Designing a minibinder against a bacterial transglutaminase-like domain-containing protein

The surface this binder covers is built from two proline-rich loops and a neighbouring helix that carries positive charge. It belongs to our target, a transglutaminase-like domain-containing protein from bacteria. The 69-residue minibinder meets it with its first and fourth helices.

Target sequence: MMKPFPALILFFLLIPTPSWAQTYEKWVEECHSYKDVAQWLNGNFQYDQIRDGESRLSRNTRAKPPRVQAPEETFRHRTGGSLDAALFARKTLNRINPDYRARIIHIAPDRTHVHYLCGFYVGGKLFVMDYWNSQEKLIGTHGPFENLKDYVQRFYLKHQPQHQSLFSCSFGFPPGKLSKSP

Starting binder: QLKDLLYFFYSYMKENYGMSESEAAQIILEVLGSFSSSSSSSSAEELDEDEFEDKLLRIFFKILRRRFA

Co-folded model of the target and the binder:
């Protein structure tokens, strides 16, 4: 007969909270929708625009390539470049609801600048999450859009009077010509 | 998917740092080897595409950074 009372206590401890490395995991488990991710990013994430600028200037200044953070590191550090934030949003959204089908978006207004965003789907419509932008008007979760072209034409370019067109914008990573040297 | 990401790495190295094809290929091979070693006994085929992509990106930039003092 092995009915020890410690077995009941073990059930309540079967999901221990290990080291701080799992603080991100606990937070994700408490999220219910993209709105929780948006709220966290808006309130906790500090965009490091210099980090993005350093990556574009590396060839000209011999600067080191940027360090790309894991989503758990972004959660702990509460800062990063646009790629760090987009990767964090993608992983977190897809963990909350795989039907979001979150994907990285890149926008390159010219050959030397790339900004990363996160797109996801609700009810078959595209939404775009960007809480890491120096242009305050672009910050937020925007949608619904029919597709990425719709986001660009009806929203993004509307706030870009100096950039009437884009060099590149698509899901995923830019092709290899965004930083072409003269 | 993997092909597109490796092409991105190759182009990034050539366009930002002027690396030769052989230098870029060596770094790509090192990235793939490091990925195999650091993926606990799980093969790359067992990760979902997002986790696979994230891990390769982080390994690429880590290896690339080590080559610059």
């Amino acid at each position: 007969m092995m009915k020890p009372f410690p077995a009941l206590i073990l059930f309540f401890l079967l999901i221990p909270t290990p080291s701080w490395a799992q603080t991100y995991e606990k937070w994700v488990e408490e999220c219910h929708s993209y709105k929780d991710v948006a709220q966290w990013l808006n309130g906790n994430f500090q965009y490091d625009q210099i980090r993005d600028g350093e990556s574009r200037l590396s060839r000209n200044t011999r600067a080191k390539p940027p360090r790309v953070q894991a989503p758990e590191e972004t959660f702990r550090h509460r800062t990063g470049g646009s790629l760090d934030a987009a990767l964090f949003a993608r992983k977190t959204l897809n963990r909350i609801n795989p039907d979001y089908r979150a994907r990285i978006i890149h926008i390159a207004p010219d050959r030397t600048h790339v900004h990363y965003l996160c797109g996801f789907y609700v009810g078959g419509k595209l939404f775009v999450m960007d809480y890491w932008n120096s242009q305050e008007k672009l910050i937020g979760t925007h949608g619904p859009f029919e597709n990425l072209k719709d986001y660009v034409q009806r929203f993004y370019l509307k706030h870009q009077p100096q950039h009437q067109s884009l060099f590149s914008c698509s899901f995923g990573f830019p092709p290899g010509k965004l930083s072409k040297s003269p | 998917q993997l092909k597109d990401l490796l092409y991105f790495f190759y182009s990034y190295m050539k366009e930002n740092y002027g690396m030769s094809e052989s230098e870029a290929a060596q770094i790509i091979l090192e990235v793939l080897g490091s990925f195999s070693s650091s993926s606990s006994s799980s093969s790359a085929e067992e990760l979902d595409e997002d986790e696979f992509e994230d891990k390769l990106l982080r390994i690429f930039f880590k290896i690339l950074r080590r080559r610059f003092a």

Every structure here, and every gain, loss or lack of change in binding, is a computed estimate rather than a measurement. Each design is made from the best so far, called the baseline, and compared with it. Replacements are always in the binder, and the residues they touch are the target's.

1. Lys14, in helix 1, has no steady partner. Arg65, in helix 4, lies against target Pro65 and Arg67 and hydrogen-bonds to that proline's backbone, close to the like charge of target Lys64. What do Lys14Tyr and Arg65Trp do to binding? They are predicted to weaken it greatly, leaving no reliable bound arrangement. Losing the arginine's hydrogen bond may matter, but the two replacements cannot be judged separately.

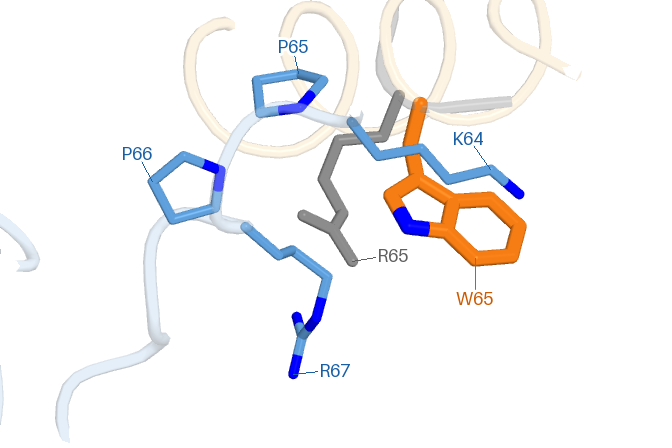
Arg65Trp beside target Lys64, Pro65, Pro66 and Arg67, with the old side chain gray, the new one orange and target residues blue. The close-ups each come from a single predicted structure, whose polar contacts are dashed; only those that persist from model to model count as bonds in the text.

2. Phe8, in helix 1, rests on target Phe173 and Pro174, while Arg65 holds the other loop at target Pro65. Are Phe8His and Arg65Leu together affinity-enhancing, affinity-reducing or neutral? Strongly affinity-reducing, by prediction. The binder cannot be placed with confidence, perhaps because a more polar ring on one loop and a lost hydrogen-bond donor on the other loosen both at once.

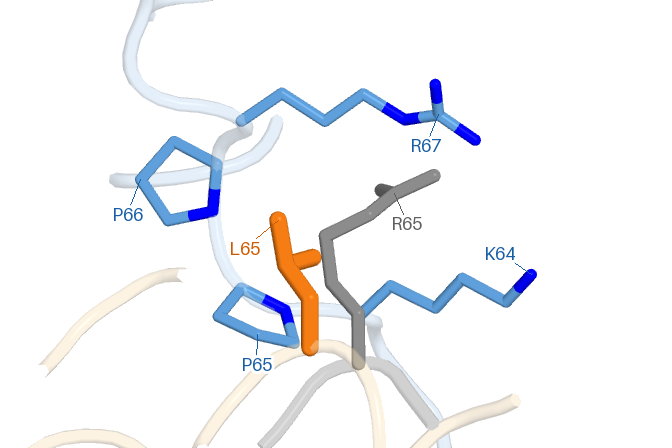
Arg65Leu with the target loop from Lys64 to Arg67.

3. Arg58, in helix 4, lies along target Val68, Gln69 and Ala70. Is binding lower or higher after Arg58Leu? Neither; predicted binding is essentially the same, and the baseline stays. Leucine touches the same residues, which suggests that the arginine's hydrocarbon stem matters more here than its charge.

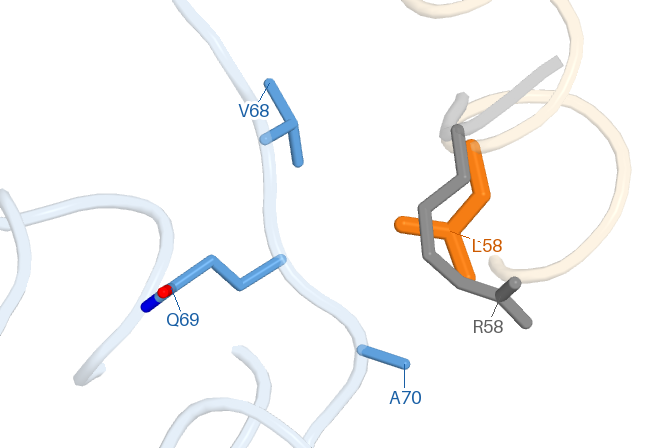
Arg58Leu with target Val68, Gln69 and Ala70.

4. Glu51, in helix 4, makes no lasting contact with the target. Should we expect Glu51Asp to leave binding intact, or change it? The prediction is a change for the better. Asp51 forms a salt bridge with target Lys91, probably because the shorter side chain holds the same charge in a more suitable place. This design becomes the baseline.

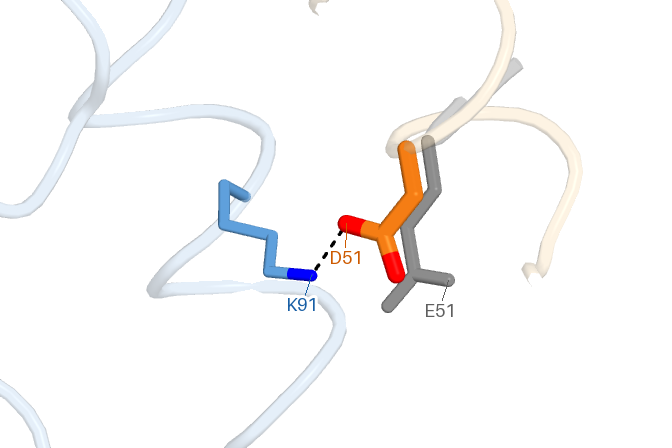
Glu51Asp with target Lys91.

5. In helix 1, Tyr7 only grazes target Gly176, while Ser11 sits against it. How would you characterise binding after Tyr7Asp and Ser11Asn? As improved, in the computed estimate. Asn11 keeps the glycine contact and Asp7 has no steady partner, so the contacts do not explain the gain or say which replacement supplies it. Both join the baseline.

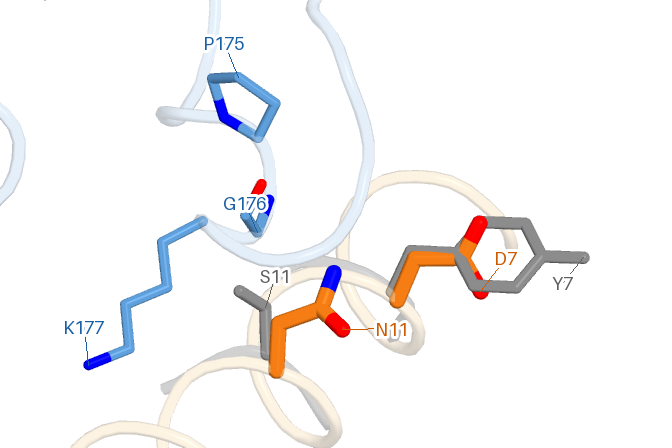
Ser11Asn and Tyr7Asp with target Pro175, Gly176 and Lys177.

6. Leu5, in helix 1, touches target Phe173. Asp50, in helix 4, forms a salt bridge with target Arg90 and a hydrogen bond with Asn94. Do Leu5Val and Asp50Glu improve the fit? No, predicted binding worsens sharply. Val5 still reaches Phe173, and Glu50 still touches Arg90 and bonds to Asn94, but the salt bridge is gone. Elsewhere, binder Glu15 loses its hydrogen bond to the Lys177 backbone, and binder Arg58 leaves Val68. The altered side-chain lengths may shift how the whole binder sits.

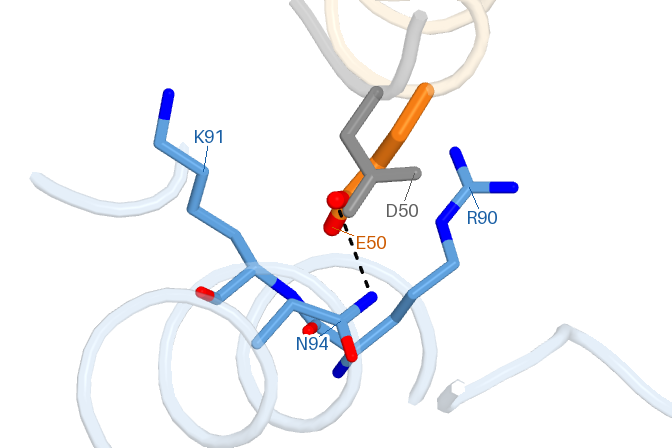
Asp50Glu with target Arg90, Lys91 and Asn94.

7. Ser37, in helix 2, has no regular contact with the target. What does Ser37Glu do to binding? It weakens it, according to the prediction. Glutamate finds no partner either, so the contacts offer no explanation; an effect on the binder's own fold is possible.

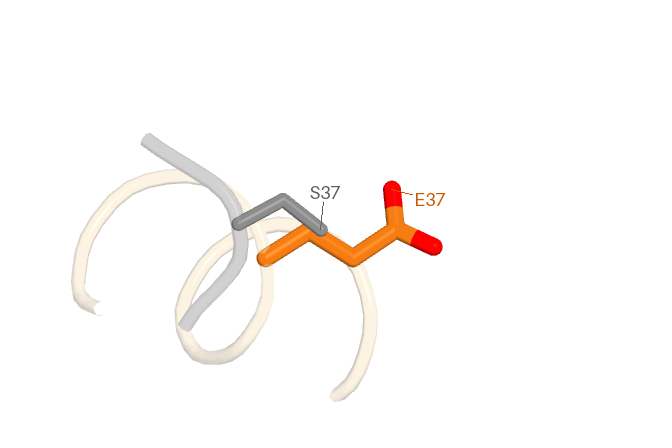
Ser37Glu, with no target residue near enough to be drawn.

8. In helix 4, Glu53 forms a salt bridge with target Arg90, and Arg58 now rests on Val68 and Ala70. Would you class Glu53Tyr with Arg58Ser as enhancing affinity, reducing it or neutral? As greatly reducing predicted affinity, with no dependable complex emerging. Tyrosine lacks the charge for the bridge and serine has little hydrocarbon to lay on the loop, so either could be responsible.

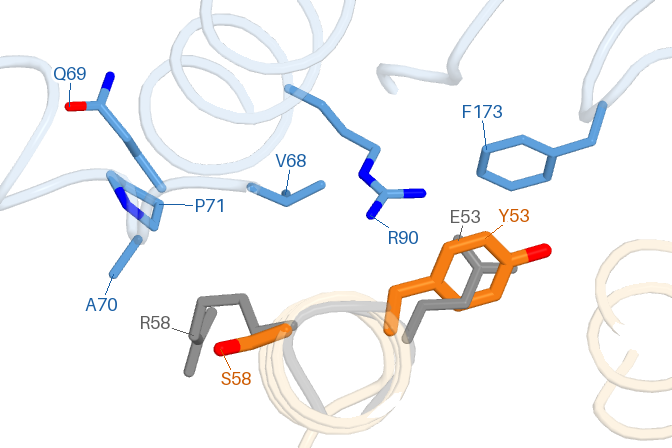
Arg58Ser and Glu53Tyr, laid onto the earlier design's pose, with target Val68 to Pro71, Arg90 and Phe173.

9. Asn16, in helix 1, just brushes target Ser55, while Arg58 contacts Val68 and Ala70. Is binding lower or higher after Asn16Trp and Arg58Met? Much lower, as modelled. Trp16 settles against Ser55 and Met58 touches Gln69 and Ala70, but the Val68 contact disappears, as does binder Glu15's hydrogen bond to the Lys177 backbone. Since leucine is tolerated at position 58, lost charge alone seems an unlikely cause. The bulky tryptophan may displace helix 1, though it is not tested alone.

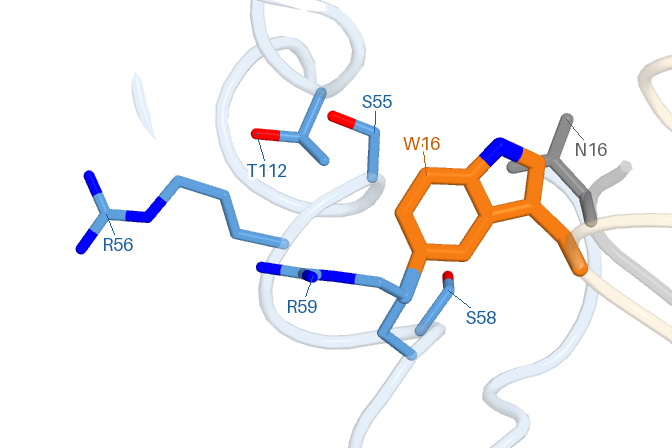
Asn16Trp with target Ser55, Arg56, Ser58, Arg59 and Thr112.

10. In helix 4, Asp51 pairs with target Lys91, and Phe61 covers Pro65, Pro66 and Val68. Should Asp51Thr and Phe61Met leave binding intact, or change it? They are expected to change it much for the worse, and the binder's position becomes uncertain. Threonine cannot form the salt bridge, and flexible methionine may be a poor substitute for a flat ring against prolines.

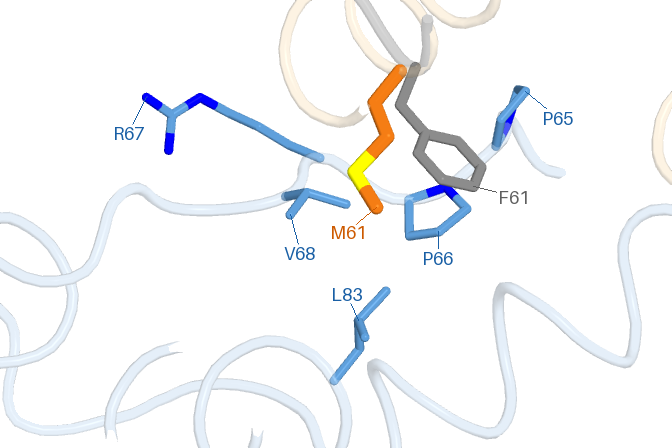
Phe61Met, laid onto the earlier design's pose, with target Pro65 to Val68 and Leu83.

11. Also in helix 4, Leu57 contacts target Leu87 and Phe173, and Leu64 contacts Pro65. How would you describe binding after Leu57Met and Leu64Ile? As severely impaired in the prediction, which yields no trustworthy placement. Both new residues are hydrophobic, so shape may matter at one or both sites. Isoleucine also branches close to the backbone, which generally suits a helix less well.

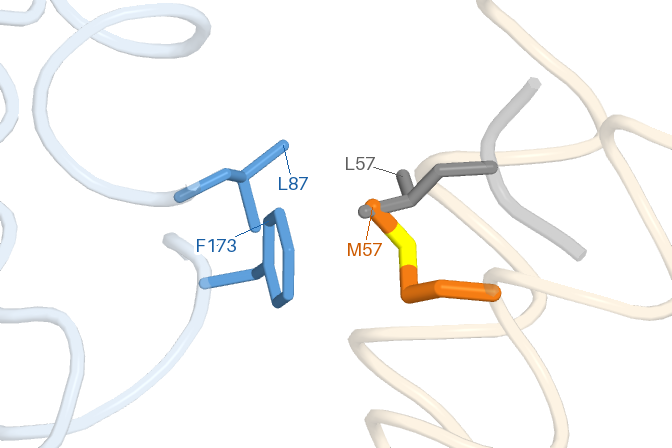
Leu57Met with target Leu87 and Phe173.

12. Consider again Asn16, at the fringe of target Ser55, and Glu53, paired with Arg90. Do Asn16Tyr and Glu53Trp improve complementarity? No, computed binding becomes far worse, without a convincing bound structure. Losing the salt bridge is a plausible cause, as is the difficulty of accommodating either large ring.

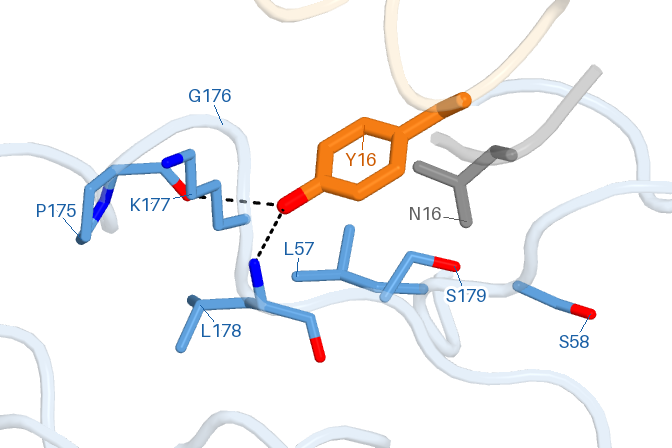
Asn16Tyr with target Leu57, Ser58 and Pro175 to Ser179.

13. In helix 4, Asp54 forms another salt bridge with target Arg90, and Phe68 leans on Lys64 and Pro65. What do Asp54Glu and Phe68Tyr do to binding? They are predicted to strengthen it. Glu54 gives up the bridge and lies against Pro71, while Tyr68 keeps only Pro65. Meanwhile the backbone of binder Asp50 gains a hydrogen bond to Arg90, and binder Glu53 gains contact with Phe173. A better seating of the helix may outweigh the lost bridge, though neither replacement can claim sole credit. Both enter the baseline.

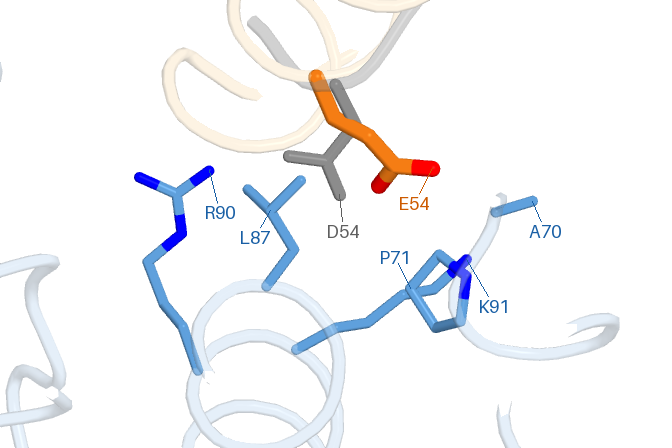
Asp54Glu with target Ala70, Pro71, Leu87, Arg90 and Lys91.

14. Glu53 now both bridges to target Arg90 and touches Phe173, while Phe61 lies on Pro66 and Val68. Are Glu53Ala and Phe61His affinity-enhancing, affinity-reducing or neutral? The estimate is a large reduction, with no well-defined binding arrangement. Alanine removes charge and reach, and histidine brings polarity to a nonpolar patch, so both may contribute.

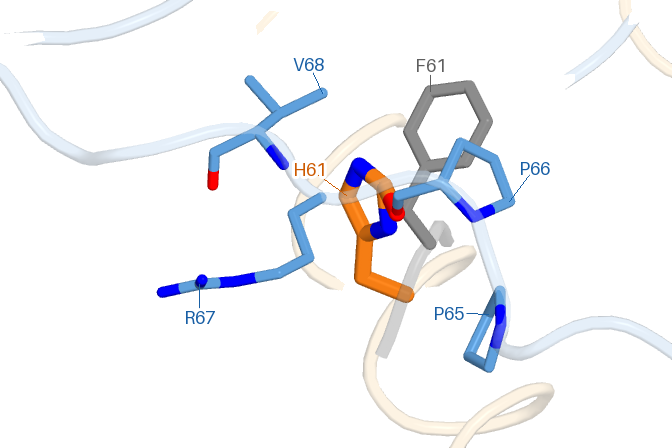
Phe61His with target Pro65, Pro66, Arg67 and Val68.

15. Glu15, in helix 1, lies against target Gly176 and Lys177 and hydrogen-bonds to the lysine's backbone. Glu21, in helix 2, has no steady partner. Is binding lower or higher after Glu15Ile and Glu21Ser? Lower, by prediction, so the baseline stands. Neither new residue keeps in contact with the target. The lost hold on the loop is the likelier cause, although an effect of Ser21 cannot be excluded.

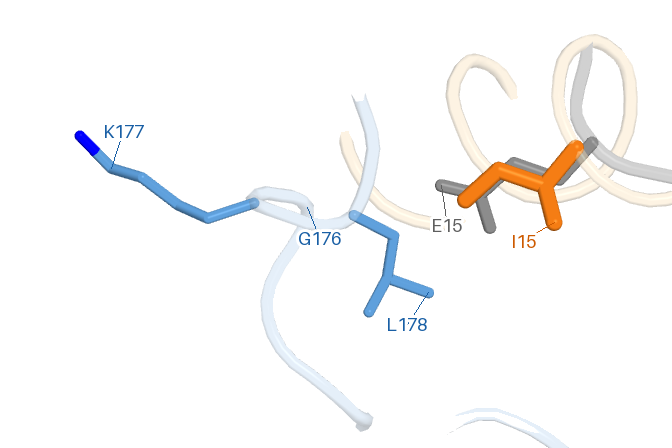
Glu15Ile with target Gly176, Lys177 and Leu178.

The best overall is design 13, which carries Tyr7Asp, Ser11Asn, Glu51Asp, Asp54Glu and Phe68Tyr. It is predicted to bind far better than the starting binder, and its interface is modelled with confidence.

Final binder: QLKDLLDFFYNYMKENYGMSESEAAQIILEVLGSFSSSSSSSSAEELDEDDFEEKLLRIFFKILRRRYA

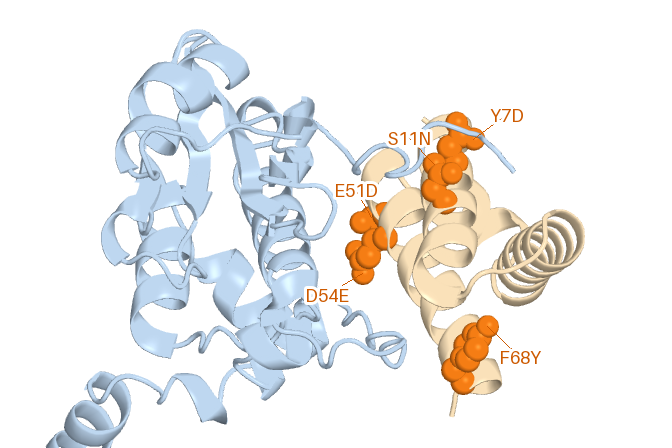
The whole final complex, with the target pale blue, the binder pale orange and the side chains that differ from the start as orange spheres.

So what does this target want from a binder? Opposite its charged helix, the predictions favor precisely placed acids: binder Asp50 and Glu53 for target Arg90, and the short Asp51, which pairs with target Lys91 when introduced, although that bridge is not evident in the final complex. Around target Phe173, they favor the nonpolar side chains of binder Leu5, Phe8 and Leu57, with binder Asn11 and Glu15 holding the loop just beyond.

Along the target stretch from Arg62 to Pro71, they favor rings at binder Tyr17, Phe61 and Tyr68, leucine at 64, an arginine at 65 that bonds to the backbone, and the reach of Glu54. Binder position 58 accepts either arginine or leucine.

The predictions disfavor glutamate at binder position 37. They also disfavor designs that remove the acids at 15, 51 or 53, lengthen Asp50, put large rings at 16, or replace Phe8, Phe61, Arg65 or the interface leucines. Those warnings come from paired replacements, so each marks a risk whose individual size is unknown.